# An antibody Fv against a molybdopterin synthase sulfur carrier subunit

The target, the molybdopterin synthase sulfur carrier subunit from Herpetosiphon: MIISIRLFAGLREALNQSSLNLDVAETATVGTALAQLAELHPKLPLTGLAYAINRQYVTLEATLQPNDELALIPPVSGG

The starting Fv: VH: EVTLKESGPALVKPTQTLTLTCTFSGFSLSTFGVLVGWIRQPPGKALEWLANIYYDDAKSYNPSLKNRLTISKDTSKNQVVLTMTNMDPVDTATYYCARRGGAERGVWGQGTMVTVSS VL: DIQMTQSPSSLSASVGDRVTITCLASEDISYGLAWYQQKPGKAPKLLIYAASSLESGVPSRFSGSGSGTDYTLTISSLQPEDFATYYCQQYLNIPWTFGGGTKVEIK

A model of the two together, with the target as the first chain:
């Protein structure tokens, strides 16, 4: 199933894009999507993030649905 | 050391159901980001991906075979099981299970040859 | 389904040669590409993932490059143990799909 991923701050800069589409497994969680993204971009800093599905904060265990928008929100103290 | 080993019947008759077990050691399928997949290779031909199962029980199947495939895991036994229904002679192949995850290792089992014939 | 067209299907080379194998995807696969080495009677071995990232323990003579639909595996100086069949695989979209293989033979 296809989801969209929103990228912010250092993630956006690392990939030089604000969003991307990801074809994830059926019954995928936020954690599954991160695992798949890490295999595509092995140097991307995917630790310590906050997550939102369709603008609602969630945990790694939250289930994704087709066409969901998953935001990957880096910590504010990224200094 | 990471190892995987496929087990199941070497010979299956047309229309029967194939059940393959992947028994692994040196890792846990409960570890974040880890997956085990099944891939087959007919004699002298290219590799064909069948299915994946992830640490969080997420599953993906090759759509051309989705109605025939079921993948499951038993993390306490370090096993992944693939079931494939309605076997046909064209399904004759070496079947592999493989670990992937975190982008650090792609380790495959030795494979098991399955022949489908009358 | 994303189709992977691999070329050449076979080649003959000598030890020390630079070998280049190409893989063309029917759609943009955005670096979601792996390269495998397979010797007769053995399971495939992962060499490269994410188009250019070298798997741990793989010799540095192996390198991957490319973007979009066009990807390349290069062996900078072929060694006796490198005579094998090589496969590319995309893992961006389901189903994951493999190229037809390139057999590298001793000249």
């Amino acid at each position: 199933m296809i989801i969209s991923i929103r990228l912010f701050a250092g993630l956006r800069e690392a990939l030089n894009q604000s969003s991307l589409n990801l074809d994830v497994a059926e019954t995928a969680t936020v954690g599954t999507a991160l695992a798949q993204l890490a295999e595509l971009h092995p140097k991307l800093p995917l630790t310590g993030l906050a997550y939102a599905i369709n603008r609602q904060y969630v945990t790694l265990e939250a289930t994704l649905q087709p066409n969901d928008e998953l935001a990957l929100i880096p910590p504010v103290s990224g200094g | 050391e990471v190892t995987l080993k496929e087990s199941g019947p070497a010979l299956v008759k047309p229309t029967q159901t194939l059940t393959l077990t992947c028994t692994f050691s040196g890792f846990s399928l409960s570890t974040f980001g880890v997956l085990v997949g099944w891939i087959r290779q007919p004699p002298g031909k290219a590799l064909e991906w069948l299915a994946n199962i992830y640490y969080d029980d997420a599953k993906s199947y090759n759509p051309s075979l989705k109605n025939r495939l079921t993948i499951s895991k038993d993390t306490s036994k370090n096993q992944v099981v693939l079931t494939m229904t309605n076997m046909d002679p064209v399904d004759t192949a070496t079947y592999y299970c493989a670990r992937r995850g975190g982008a650090e290792r792609g380790v495959w089992g030795q494979g098991t040859m399955v022949t489908v014939s009358s | 389904d994303i189709q992977m067209t691999q070329s050449p299907s076979s080649l003959s080379a000598s030890v020390g040669d630079r070998v280049t194998i190409t893989c063309l995807a029917s759609e943009d696969i955005s670096y979601g590409l792996a390269w495998y080495q397979q010797k007769p009677g053995k399971a495939p071995k992962l060499l490269i993932y994410a188009a250019s990232s070298l798997e741990s323990g793989v010799p540095s003579r192996f390198s991957g490059s490319g973007s979009g639909t066009d990807y390349t595996l290069t062996i900078s100086s072929l060694q006796p143990e490198d005579f094998a069949t090589y496969y590319c695989q995309q893992y961006l979209n389901i189903p994951w799909t493999f190229g037809g293989g390139t057999k590298v033979e001793i000249k």

The site centred on a target helix bearing G31, T32, Q36, E39 and L40, with P42 just beyond its end. Before the helix came a strand containing D23 and a loop running from A25 to T29. VH covered that loop and the start of the helix, VL covered the strand and the helix's far end, and both chains reached E39.

Residues are numbered sequentially along each chain, not by an antibody convention. All structures and binding effects described here came from computation rather than experiment. Each design made one substitution in the parent, meaning the best design up to that point.

## The VL loops near target L40 and D23

VL G32W, in CDR-L1, gave a far poorer predicted binder than the starting Fv. The glycine had only grazed target L40, and with tryptophan the Fv could not be placed reliably on the target. There was probably too little room for so large a ring.

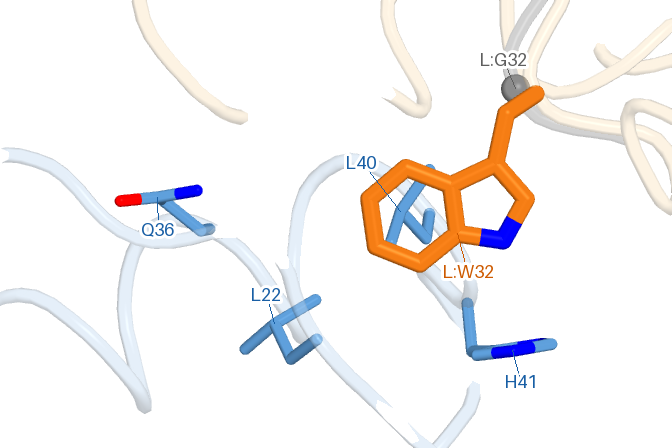
VL G32W laid onto the parent's pose near target L22, Q36, L40 and H41, with the old residue in gray, the new one in orange and the target's residues in blue. Here and below, any dashes link polar atoms that lie close in one sampled model; the description keeps to bonds found in a majority of the models.

With VL I94A, in CDR-L3, the design was a poorer predicted binder. The isoleucine had rested against target D23 and formed a backbone hydrogen bond with it, whereas the variant had no well-defined binding mode. Alanine has the same backbone groups, so the larger side chain may have helped hold the loop in position.

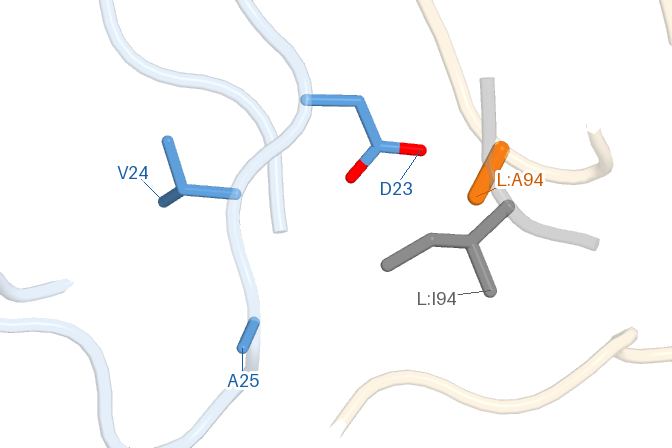
VL I94A beside target D23, V24 and A25.

Next door, VL N93Y produced a better predicted binder, which became the parent. Asparagine had made marginal contact with target D23, while tyrosine lay against it. The broad ring plausibly covered more of the strand's surface.

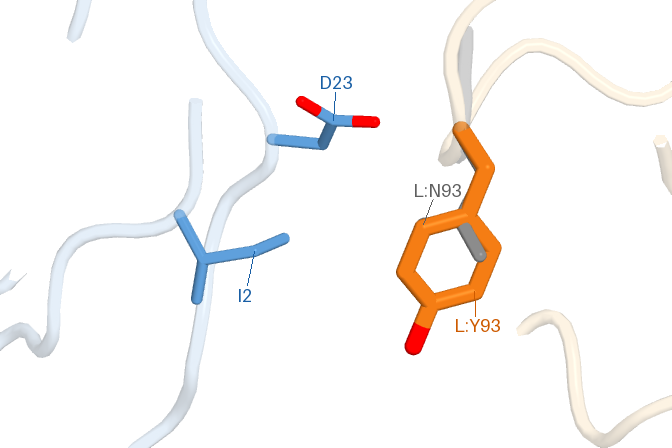
VL N93Y with target I2 and D23.

## CDR-H2 at the start of the helix

The VH Y54M design was a far poorer predicted binder. Methionine kept the tyrosine's contact with target T32, but VH F32 parted from target L60, VH Y55 parted from target G31, and VH K59 lost a backbone hydrogen bond to target T27. These losses suggested that the rigid ring braced the surrounding interface in a way a flexible chain could not.

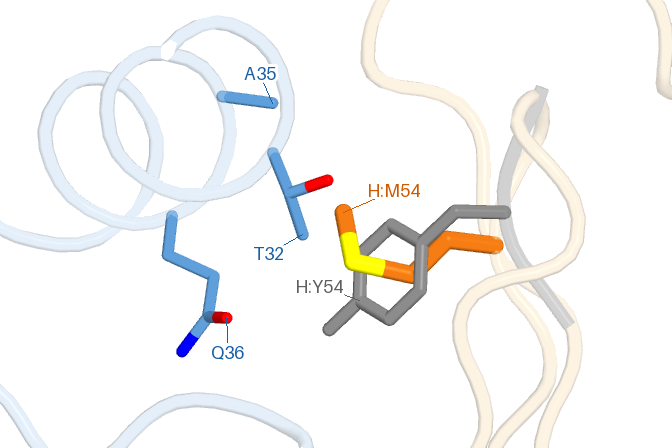
VH Y54M facing target T32, A35 and Q36.

VH D57E left predicted binding about the same and was not kept. Both acids lay at the very edge of contact with target T27, so the extra methylene apparently had little to act on.

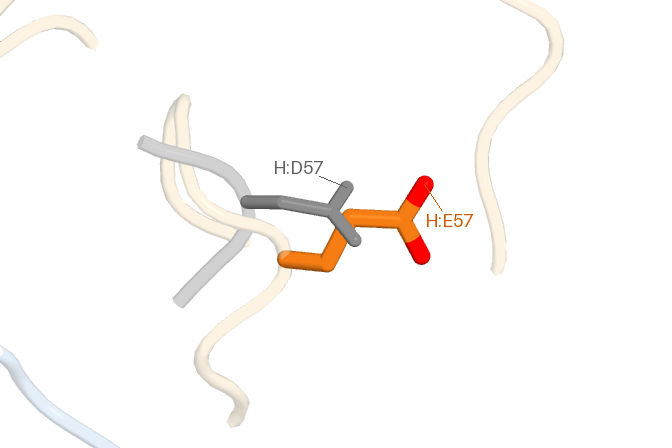
VH D57E, with no target residue near enough to be shown.

## Around the far end of the helix

Substituting threonine in CDR-L1, VL G32T, made a poorer predicted binder. The Fv adopted a different pose, in which this position skimmed target A35 and A38 instead of L40. Taken with the tryptophan result, this suggested that even a modest side chain fitted badly, or that the loop relied on glycine's backbone freedom.

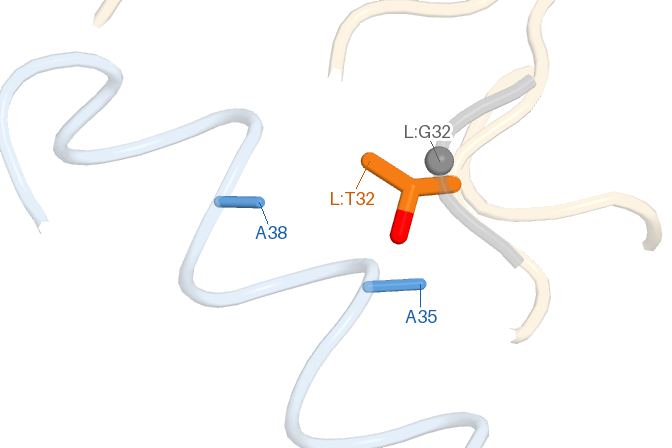
VL G32T near target A35 and A38, with the parent laid onto the new pose.

VH R100Q, in CDR-H3, yielded a far poorer predicted binder. Arginine had formed a salt bridge with target E39, and with glutamine no dependable model of the complex emerged. Glutamine can donate hydrogen bonds but is neutral, so this parent seemed to depend on the charge pair.

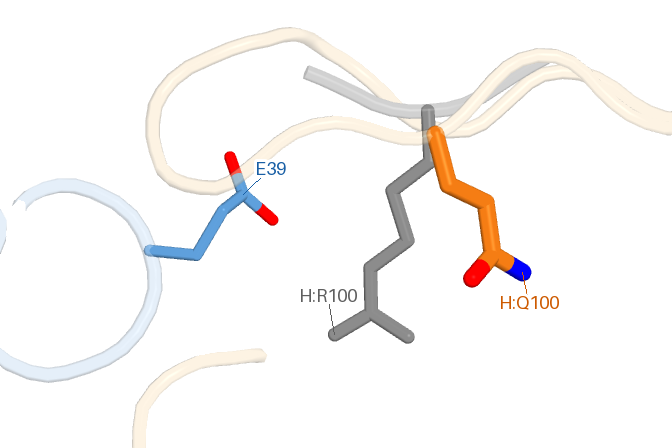
VH R100Q laid onto the parent's pose beside target E39.

A far poorer predicted binder came from VL A50L, in CDR-L2. Alanine's methyl group had sat against target P42, while leucine left the Fv's placement uncertain. The fit against the proline ring was probably too close to admit a larger group.

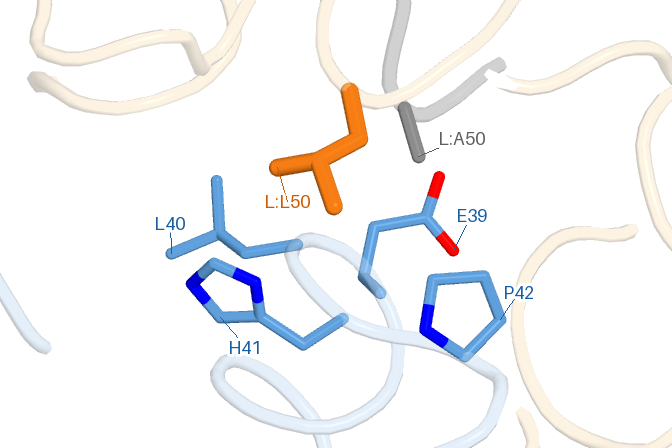
VL A50L with target E39, L40, H41 and P42.

The design carrying VL L92K, in CDR-L3, was a far better predicted binder and took over as the parent. Like leucine, lysine lay against target L40, but it also hydrogen-bonded to the backbone of target N21. Its hydrocarbon stem and polar tip appeared to suit this mixed surface. The gain came despite the loss of the backbone hydrogen bond between VH K59 and target T27.

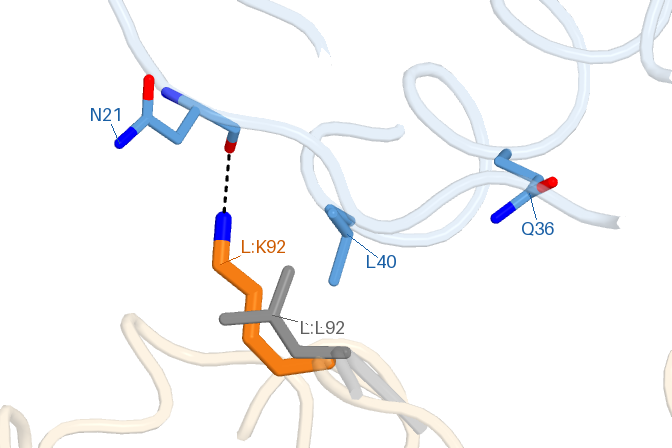
VL L92K with target N21, Q36 and L40.

VH L35R, in CDR-H1, gave a better predicted binder and was carried forward. Leucine had made no consistent contact with the target, whereas arginine reached target E39 and formed a salt bridge. VH R105 lost the bridge it had made to that glutamate in the preceding parent. The acid had thus changed partners, perhaps to a better-positioned one.

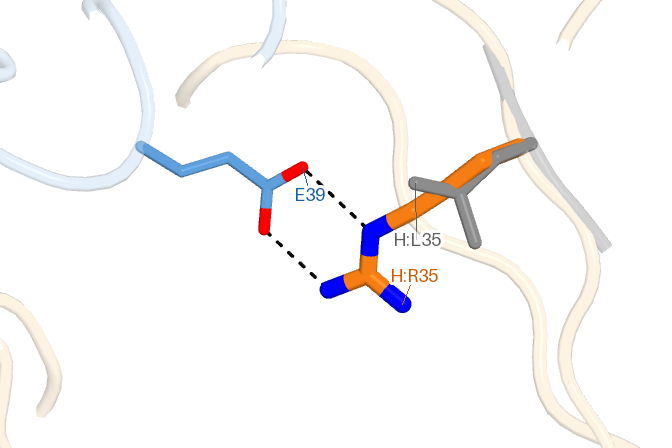
VH L35R and target E39.

## Contacts across the helix and strand

With VH Y54R, the Fv became a far poorer predicted binder. In this parent the tyrosine nestled among target A25, T32, A35 and Q36, and the arginine variant could not be positioned with any certainty. Since methionine had also fared badly, this largely uncharged patch seemed to favor an aromatic ring over a long, flexible chain.

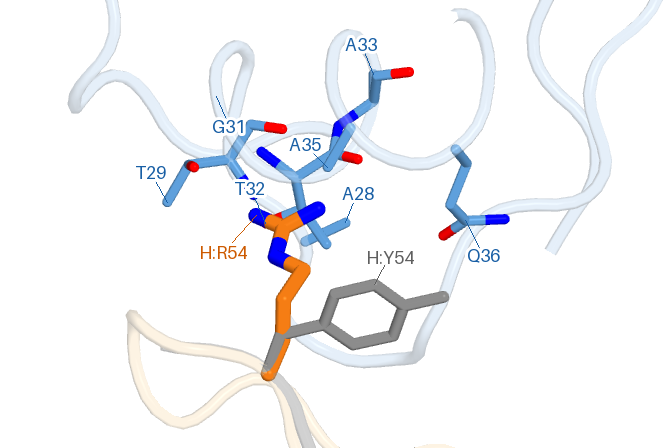
VH Y54R laid onto the parent's pose, with target residues including T29, T32, A35 and Q36.

VH R100Q, made again in the current parent, gave a comparable predicted binder and was not adopted. VH R100 now only brushed target E39, as did the glutamine. The salt bridge from VH R35 had probably made this charge dispensable, although the parent had also acquired VL K92 since the earlier test. The cost of a substitution depended on the sequence around it.

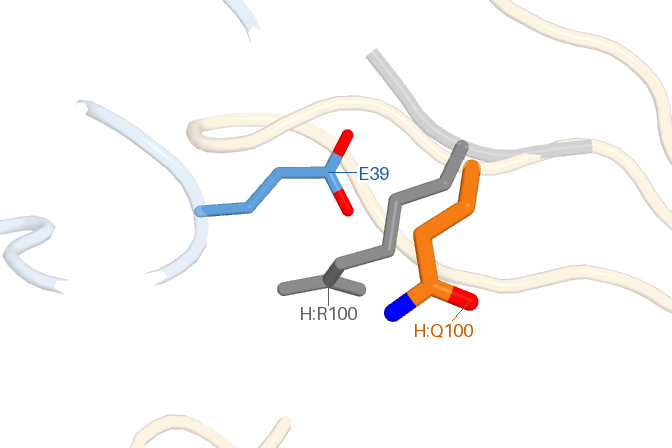
VH R100Q beside target E39.

The reversion VL Y93N made little difference to predicted binding, and the parent kept its tyrosine. The ring had covered target I2 and D23, while asparagine scarcely reached D23. These contacts did not explain why an earlier gain could now be undone at so little cost.

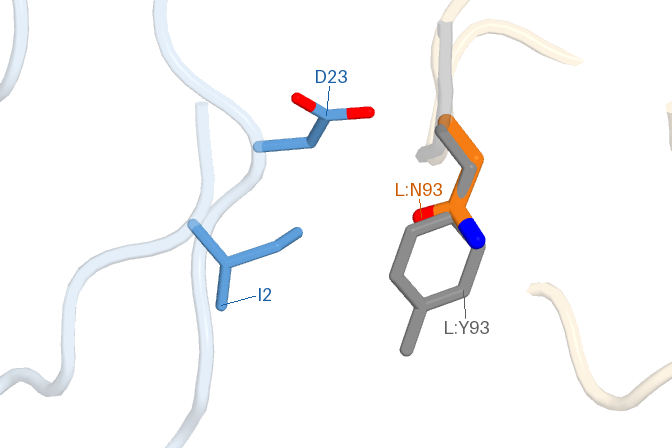
VL Y93N with target I2 and D23.

VH R100N was neither a better nor a poorer predicted binder, so arginine stayed. Asparagine replaced a glancing contact with a hydrogen bond to target E39. That bond may have added little to a carboxylate already paired with VH R35.

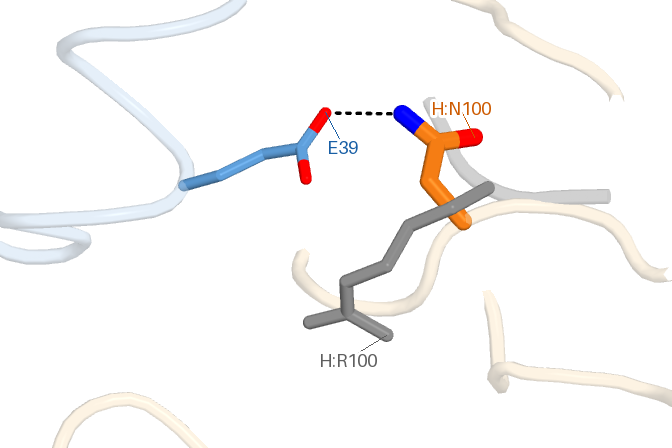
VH R100N and target E39.

An equivalent predicted binder resulted from VL Y91F, in CDR-L3, and the parent was retained. Phenylalanine lost the tyrosine's hydrogen bond to the backbone of target E39 but still lay against E39 and L40. The hydroxyl therefore seemed dispensable.

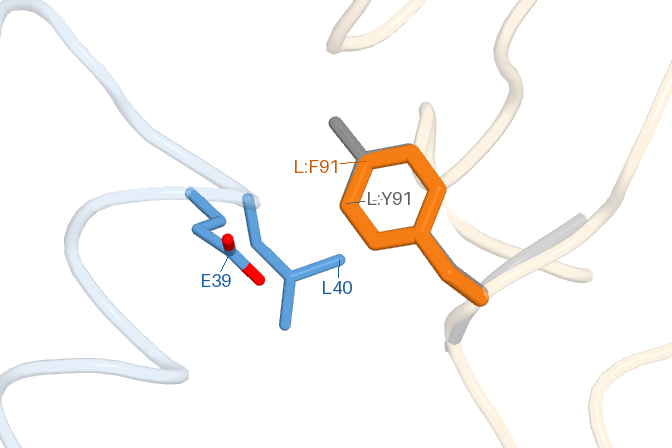
VL Y91F with target E39 and L40.

## The VH edges of the interface

VH S60W, in CDR-H2, made the Fv a poorer predicted binder. Serine had touched target A25, and tryptophan spread across V24, A25 and Q36. The wider contact did not account for the loss, though fitting in the bulky ring may have carried a cost of its own.

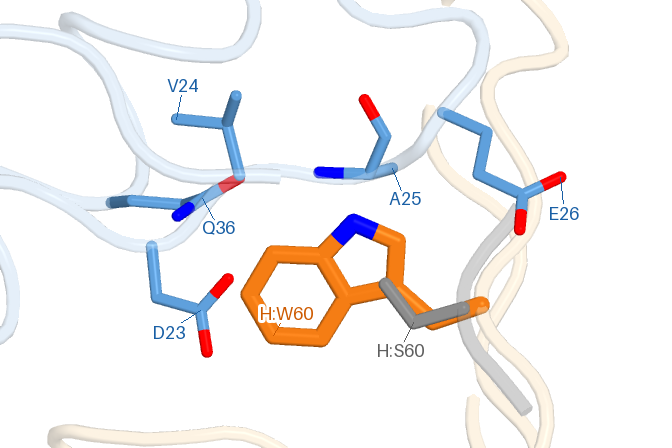
VH S60W with target D23, V24, A25, E26 and Q36.

VH G102R, in CDR-H3, gave a predicted binder on a par with the parent and was not kept. Glycine had lain loosely by target A38 and E39, and arginine made similarly faint contact with A38, L46 and T47. The added charge apparently found no partner.

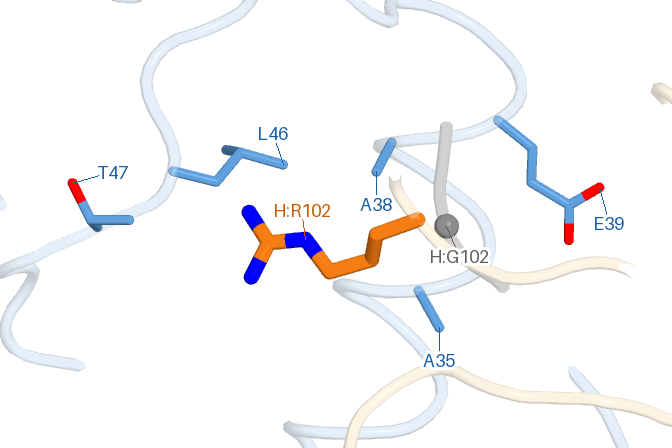
VH G102R with target A35, A38, E39, L46 and T47.

## The whole interface

The best design combined VH L35R with VL L92K and VL N93Y, and it was a far better predicted binder than the starting Fv. Its interface was modelled with confidence.

Its sequence: VH: EVTLKESGPALVKPTQTLTLTCTFSGFSLSTFGVRVGWIRQPPGKALEWLANIYYDDAKSYNPSLKNRLTISKDTSKNQVVLTMTNMDPVDTATYYCARRGGAERGVWGQGTMVTVSS VL: DIQMTQSPSSLSASVGDRVTITCLASEDISYGLAWYQQKPGKAPKLLIYAASSLESGVPSRFSGSGSGTDYTLTISSLQPEDFATYYCQQYKYIPWTFGGGTKVEIK

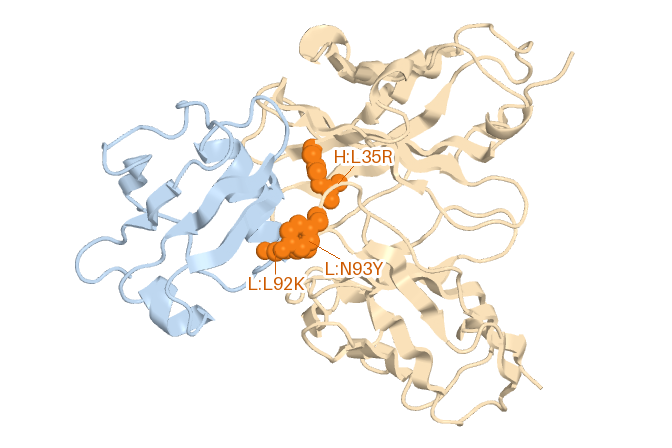
The whole final complex, with the target in pale blue, the Fv in pale orange and the side chains that differ from the start as orange spheres.

The predictions favored a well-placed positive charge against target E39, supplied in the best design by VH R35. With that residue present, VH position 100 tolerated neutral amides. They also favored tyrosine at VH 54 against the helix, beside the hydrogen bonds from VH D56 to target T29 and T32. VH K59 and K66 engaged target E26, though neither was varied.

On the VL side, the preferred residue at 92 was lysine, which spanned target L40 and the backbone of N21, and isoleucine did better than alanine at 94 beside target D23. Either aromatic ring tried at VL 91 served, while tyrosine at VL 93 helped early and mattered little later.

The predictions disfavored flexible replacements for VH Y54 and added bulk at VL G32, VL A50 or VH S60. At those small positions, every larger side chain tried gave a poorer predicted binder, even when it touched more of the target.